Reshaping a minibinder for very short patch repair protein

The surface this binder covers mixes exposed aromatic and aliphatic side chains with charged ones, spread over helices, loops and a little strand. It belongs to very short patch repair protein, a bacterial DNA repair enzyme. All structures and binding outcomes here are computed predictions, with no affinity measurements behind them.

Target sequence: MLRSQAQISYNMSRIRSKGSIIERIFEAELRRQRVVYRKHCAIFGKPDFVNSKNKTAIFCDSSFWHGYKYGKTSRHRFKTNKRFWNEKIKANIERDKLVNKTLRKQGWKVFRFWDFQIKKDVGKCVAKVVKSLKVK

The starting binder has 65 residues and four helices: MTEKQVEEAFKMALEFYKEYGIKLSFEDALLAMKKDFPDVYEFLLKQGDSGLDKLYEIYKKFQKQ

Folding the sequences together gives this model.
């Protein structure tokens, strides 16, 4: 029997405070472009990053779990447990809509970036935020 | 929720990212689950090492394709 290397490398309790890889990539780029931000703010929807001065909230979303092109491709066609997983993804989509609406009603600028966008060109993603911070 | 449901979702998520040319590490796939489906992540934690072992074997097979 092969020993599981995952047990040694992936103790879940040791990684619980760590941000996802996409969040870490985004954060590094925010720092590189000298964007002022905070993490873990107690704001509805728990944005990944917040610029309080400009009331700007940033979400880094998993394209799979937050339903990128949901219903437009075959990728969310589960073999088993179809109701269970579709309900989970639909709930995320609806929650995201509610969060966007609520924050915008409160005067927040809301940015959502897909994980693949961030991985491909995080500089471009952060540049969009920076441009928005310069415009009223 | 069942171990099989978690394993199936994990497989499909890996295929989804591969389709977009994104190679997630095992840790990053778990962190993505933690971020987006905390109830699935908590269920995985309750399985202990057994749950992680099963997902890691799936991950290794996926990486060989």

Each trial changes the current lead, the best design so far, and is compared with it. Substitutions are always in the binder, and the residues they touch are the target's.

The first trial is D to V at position 36, where the aspartate in helix 2 rests against the target's W65. Is it fair to say this improves binding? No, the prediction is worse, and the starting design remains the lead. Valine touches W65 and H66, but the binder's E27 loses its salt bridge to K18. A greasier neighbor for tryptophan seems not to be enough, though the contacts leave the cause unclear.

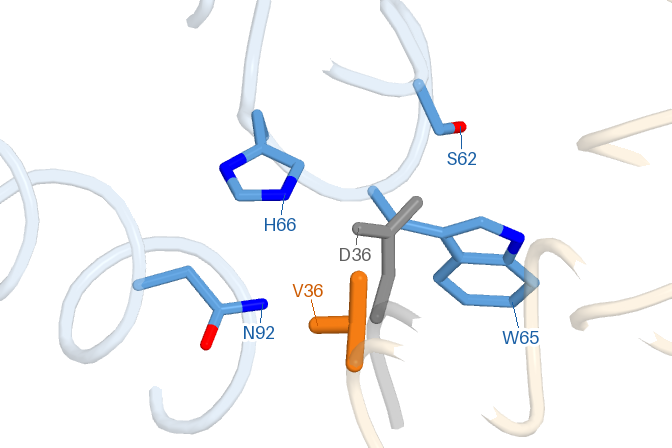
D to V at position 36 near W65 and H66, with the old side chain gray, the new one orange and target residues blue. Throughout, dashed lines are the polar contacts of just the one model drawn; the text goes by what most predictions agree on, which may be fewer bonds.

Next is Y to K at position 17, where the helix 1 tyrosine only grazes S62 and D115. How does this affect predicted binding? It probably matches the current lead, which stays. Lysine forms a salt bridge with D115, but the cost of drawing charges out of water may cancel the gain.

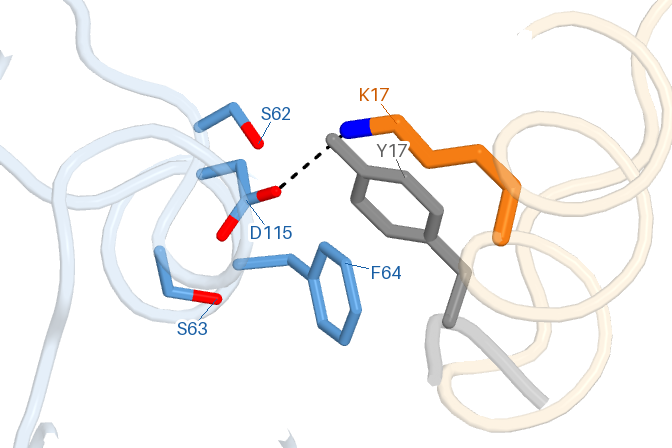
Y to K at position 17, with target residues S62, F64 and D115.

Now take Y to S at position 17, D to Y at position 28 and A to L at position 32. The binder's Y17 brushes S62 and D115, D28 pairs with R24, and A32 has no lasting partner. Would the variant hold on more firmly? No, less firmly in the model, so it is dropped. Serine loses touch, tyrosine lies against S20 and I21, and leucine skims S20 and W65. Losing salt bridges to R24 and, elsewhere, K18 may outweigh the added packing.

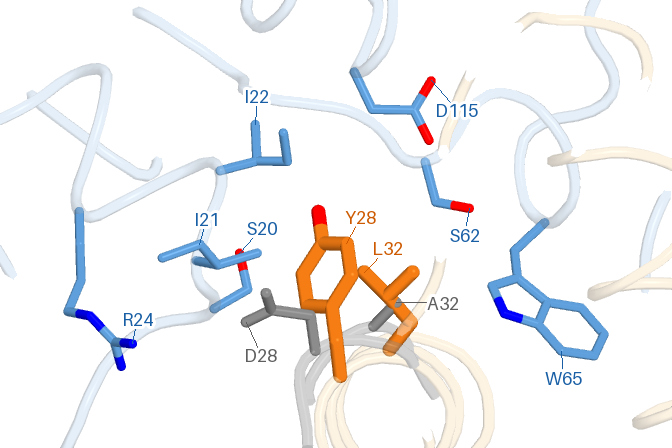
D to Y at position 28 and A to L at position 32, with target residues S20, I21, R24 and W65.

Consider L to Y at position 44, a helix 3 site with no regular target contact. Would binding be better or worse? Neither: it is predicted to be about the same, and the lead stands. Tyrosine finds no partner either, which likely explains the indifference.

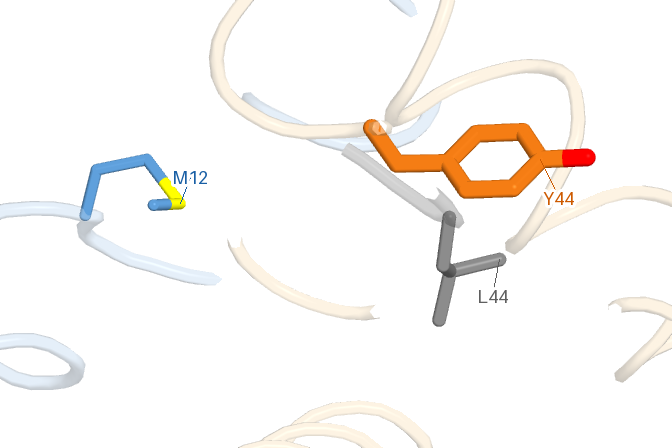
L to Y at position 44, with target residue M12.

Another trial combines M to N at position 12, K to M at position 23 and D to K at position 39. The binder's M12 meets F78, K23 has no settled contact, and D39 pairs with K88. Would you agree that this variant binds better? The prediction disagrees: it is worse and is set aside. Asparagine still meets F78, methionine grazes K119, and the new lysine finds nothing. A polar group against an aromatic ring and a broken salt bridge are both plausible costs.

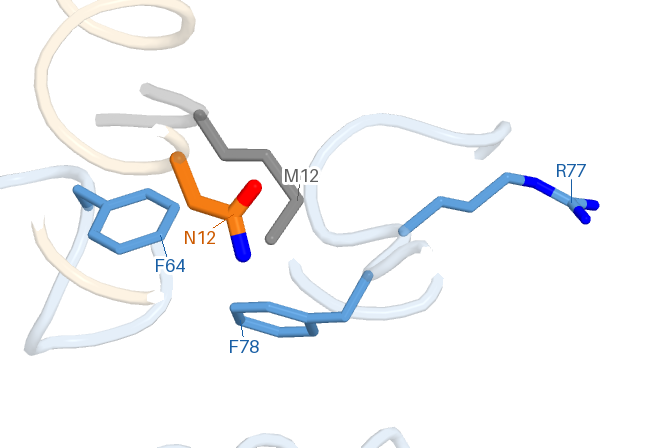
M to N at position 12, with target residues F64, R77 and F78.

Try E to L at position 8, A to T at position 13 and E to H at position 19, all in helix 1. The binder's E8 hydrogen bonds to T80, A13 has no stable partner, and E19 brushes R75. What is the expected effect? The variant probably underperforms the current lead and is not kept. Leucine trades the hydrogen bond for packing on W85, threonine grazes W65, and histidine makes no lasting contact. The contacts do not single out a cause.

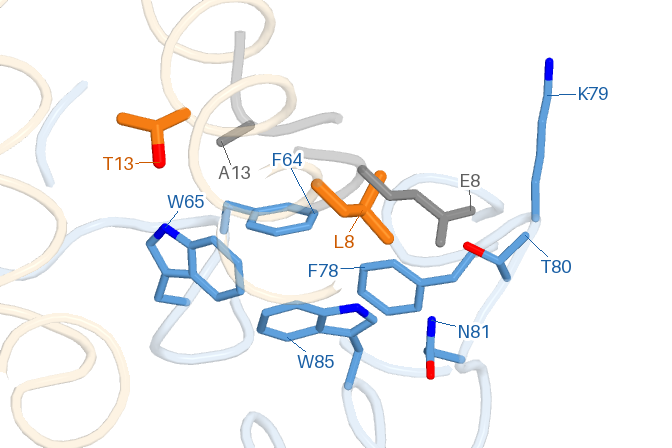
E to L at position 8 and A to T at position 13, with target residues W65, T80 and W85.

Suppose we make F to V at position 26, D to Q at position 39 and Y to L at position 56. The binder's F26 lies on A6, D39 pairs with K88, and Y56 covers Q5 and A6. Would the grip tighten? No, it is computed to loosen, leaving the lead unchanged. Valine and glutamine lose contact, while leucine moves to I8. The K88 and R24 salt bridges both vanish, which may contribute.

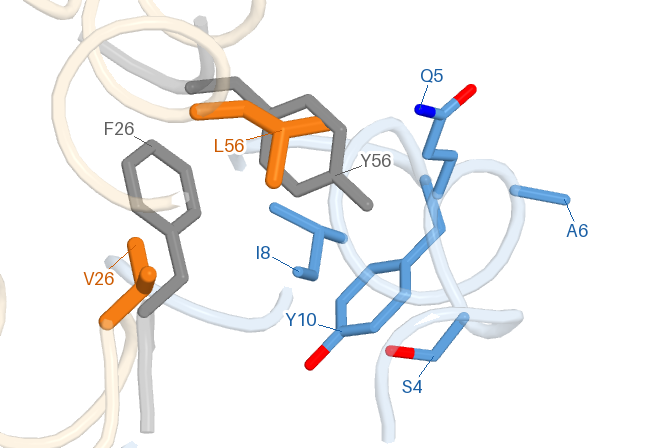
Y to L at position 56 and F to V at position 26, with target residues Q5, A6 and I8.

Now comes Y to L at position 20, where the helix 1 tyrosine leans on F116. Is binding better or worse? It is predicted to be far better, and this variant becomes the current lead. Leucine packs against both D115 and F116. A smaller nonpolar side chain probably lets the helix settle more snugly here, and this substitution earns the credit alone.

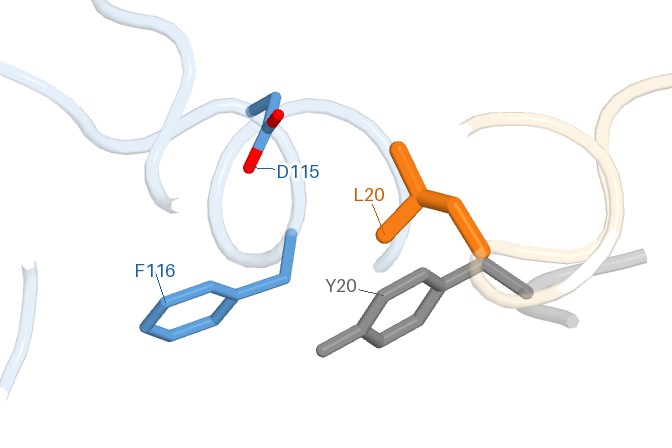
Y to L at position 20 near D115 and F116, with the old binder superimposed on the new pose.

On that lead, take F to N at position 16, L to I at position 31 and D to K at position 53. The binder's F16 contacts F64, R75 and D115, L31 meets I15 and K18, and D53 skims R3 and I8. Does a claim of better binding hold up? Yes, according to the prediction, and all three are carried forward. Asparagine keeps only F64, lysine has no fixed partner, and isoleucine spans I15, K18, G19 and S20. Broader packing on this loop may help, despite the binder's E27 losing two salt bridges, but no substitution is isolated.

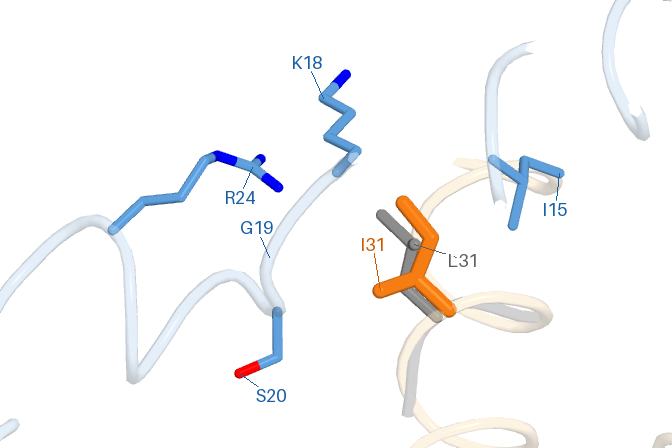
L to I at position 31, with target residues I15, K18, G19 and S20.

In helix 2, consider E to K at position 27, L to I at position 30 and D to L at position 36. The first two old residues touch I15, and the third touches W65. How does the variant compare? It probably falls far short of the current lead and is discarded. Isoleucine and leucine keep their predecessors' partners, but lysine places a positive charge near K18. Repulsion is a likely contributor, and the binder also loses contacts with N81 and F64.

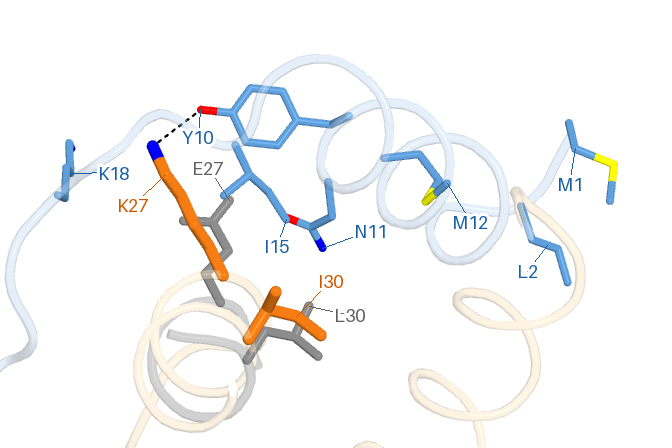
E to K at position 27 and L to I at position 30, with target residues I15 and K18.

The next trial makes E to Q at position 8, K to F at position 34 and K to E at position 53. The binder's E8 hydrogen bonds to T80, N81 and W85, K34 bonds to the backbone of I15 and R16, and K53 is free of the target. Would it hold more firmly? No, about as firmly in the model, so the lead stays. Glutamine preserves the hydrogen bonds, and glutamate finds no partner. Phenylalanine packs on M12 and R16, perhaps offsetting the lost backbone bonds.

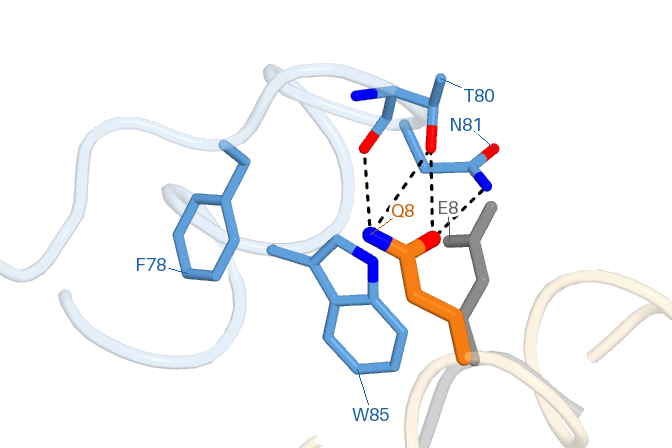
E to Q at position 8, with target residues T80, N81 and W85.

Take M to F at position 12, F to L at position 37 and Y to F at position 41. The binder's M12 sits among F64, W65, F78 and W85, F37 in a loop meets W65 and W85, and Y41 touches the target's M12. Is the result better or worse? Predicted binding is better, and the trio enters the current lead. F12 retains all four aromatic partners, L37 adds K88, and F41 shifts to I15. Together they may fit these nonpolar surfaces more closely.

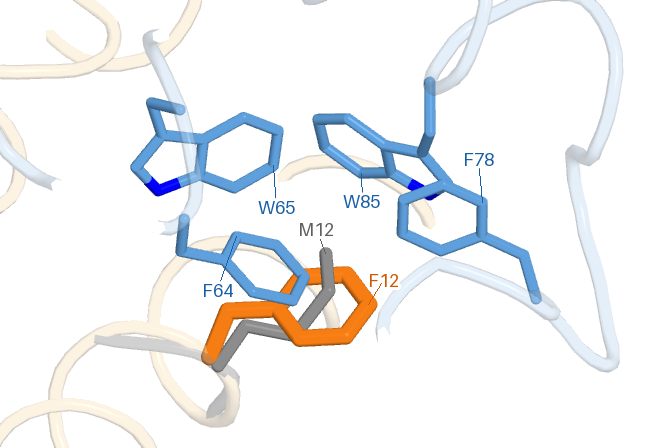
M to F at position 12, with target residues F64, W65, F78 and W85.

Now try E to Q at position 8, A to G at position 9 and F to M at position 12. The binder's E8 bonds to T80, N81 and W85, A9 grazes W85, and F12 occupies the aromatic cluster. Should we accept that this binds better? No, it is modelled as about equal and is not adopted. Each new residue keeps the old partners. Methionine seems an adequate occupant of the cluster, which cautions against crediting F12 alone for the previous gain.

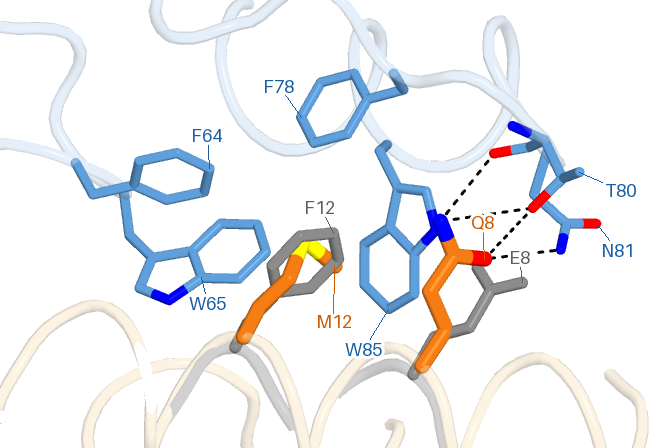
F to M at position 12 and E to Q at position 8, with target residues F64, W65, F78, T80, N81 and W85.

Consider N to D at position 16, K to L at position 34 and L to Q at position 45. The binder's N16 touches F64, K34 bonds to the backbone of I15, R16 and K18, and L45 rests on M12. What happens to predicted binding? It probably trails the current lead, which is retained. Aspartate bonds to S62 and pairs with R75, but approaches the negative D115. Leucine gives up the backbone bonds to touch M12, and glutamine bonds to Q5 and S9. The new polar contacts may not repay the repulsion and lost interactions.

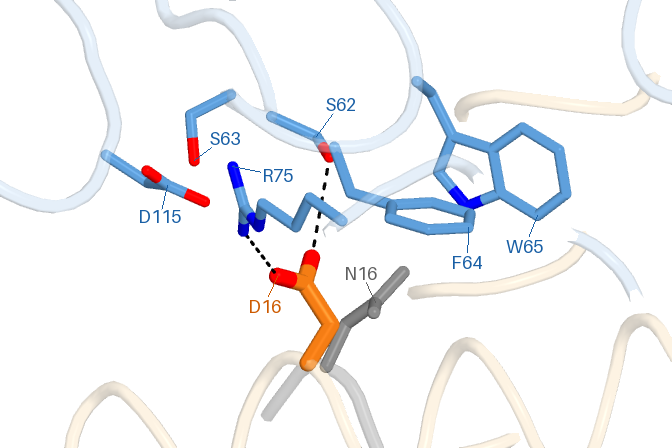
N to D at position 16, with target residues S62, F64, R75 and D115.

Suppose we combine K to M at position 4, L to N at position 20 and L to M at position 37. The binder's K4 touches T80, L20 covers I22, D115 and F116, and L37 meets W65, W85 and K88. Would the hold be firmer? No, it is expected to weaken, so none is kept. M4 still touches T80, M37 loses K88, and N20 bonds to D115 and keeps F116 but loses I22. Given leucine's earlier effect, lost nonpolar packing at position 20 is a reasonable suspect.

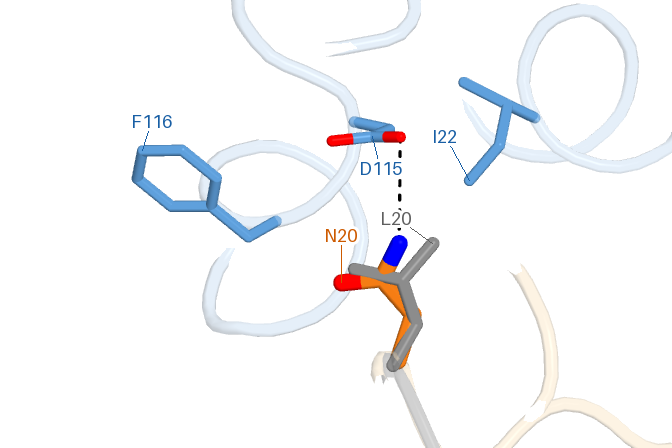
L to N at position 20, with target residues I22, D115 and F116.

Next is N to L at position 16, where asparagine lies against F64. Is this better or worse? Neither, the prediction says, and the lead is unchanged. Leucine reaches F64 and W65, but the binder's F12 loses F64, so packing may simply be redistributed.

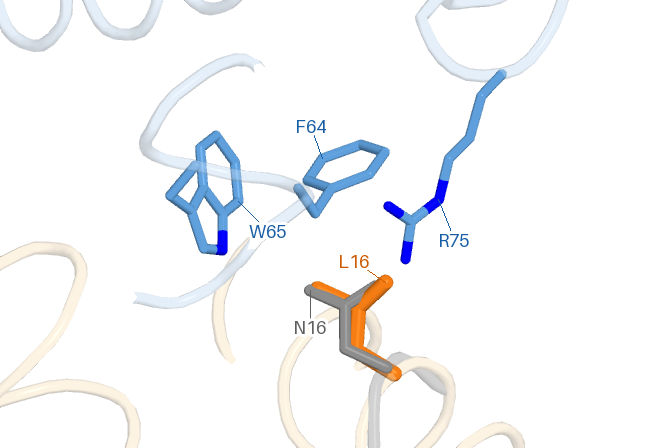
N to L at position 16, with target residues F64, W65 and R75.

Try E to L at position 8, D to E at position 36 and L to H at position 37. The binder's E8 bonds to T80, N81 and W85, D36 touches W65, and L37 meets W65, W85 and K88. Is it true that this variant binds better? No, it is computed to be about equal, and the lead stays. Leucine keeps only packing on W85, glutamate adds S62, and histidine retains all three partners. The hydrogen bonds at position 8 appear dispensable in this combination.

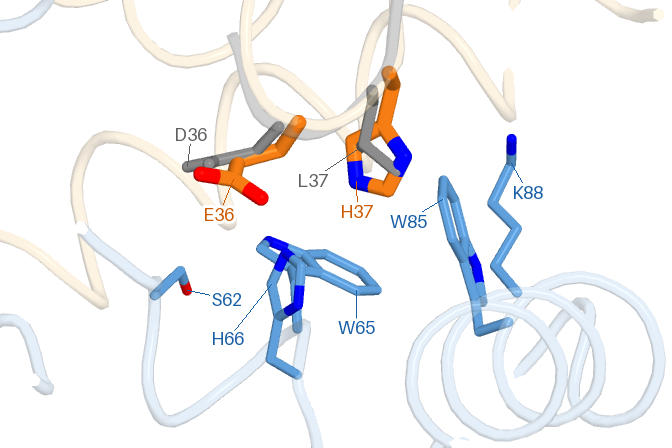
L to H at position 37 and D to E at position 36, with target residues S62, W65, W85 and K88.

Consider F to I at position 26, a helix 2 site that has no persistent target contact in the current lead. How does binding respond? The variant is predicted to be roughly level and is not taken up. Isoleucine also stays clear of the target, likely leaving little to change.

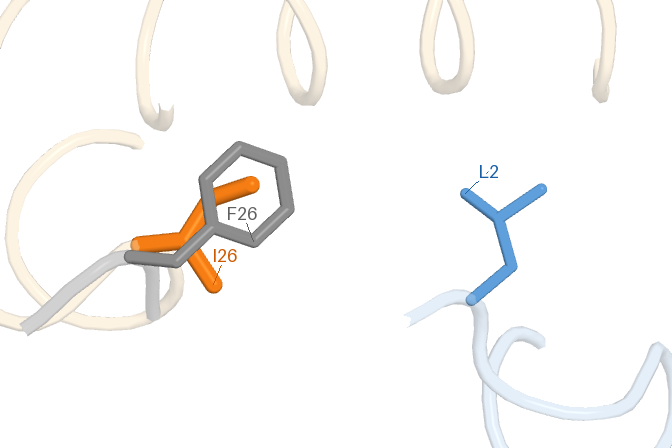
F to I at position 26, with target residue L2.

The best design overall carries F12, N16, L20, I31, L37, F41 and K53. It is predicted to bind far better than the start, with a confidently modelled interface. Its sequence is: MTEKQVEEAFKFALENYKELGIKLSFEDALIAMKKDLPDVFEFLLKQGDSGLKKLYEIYKKFQKQ

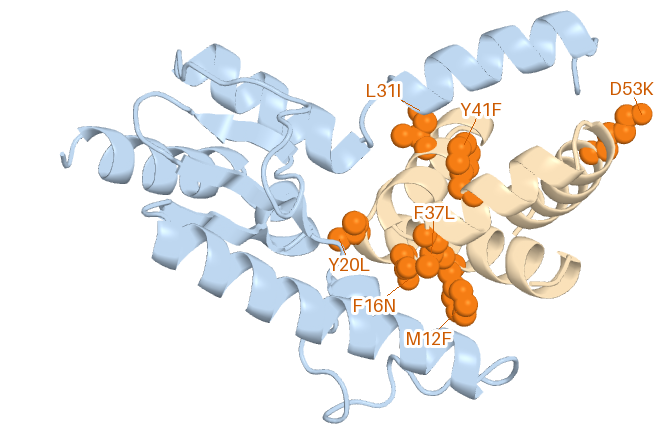
The whole final complex, with the target pale blue, the binder pale orange and side chains that differ from the start as orange spheres.

For this target, the predictions most clearly favor leucine at binder position 20, against the target's I22, D115 and F116. With less certainty, since these were changed in groups, they favor phenylalanine or methionine at 12 in the aromatic cluster, isoleucine at 31 along I15 to S20, leucine or histidine at 37 against W65, W85 and K88, and phenylalanine at 41 on I15. Around that packing, the favored design places acidic residues at 27, 28 and 39 opposite R14, R24 and K88. Its K35 pairs with E23 and D48, although that position was never varied.

Position 16 accepts asparagine or leucine, and positions 8 and 34 tolerate change in some combinations. The predictions argue against valine at 36 and, more tentatively, against asparagine at 12 or 20, giving up the acid at 39, lysine at 27 near K18 and aspartate at 16 near D115. They offer little reward for single changes at sites that stay off the target.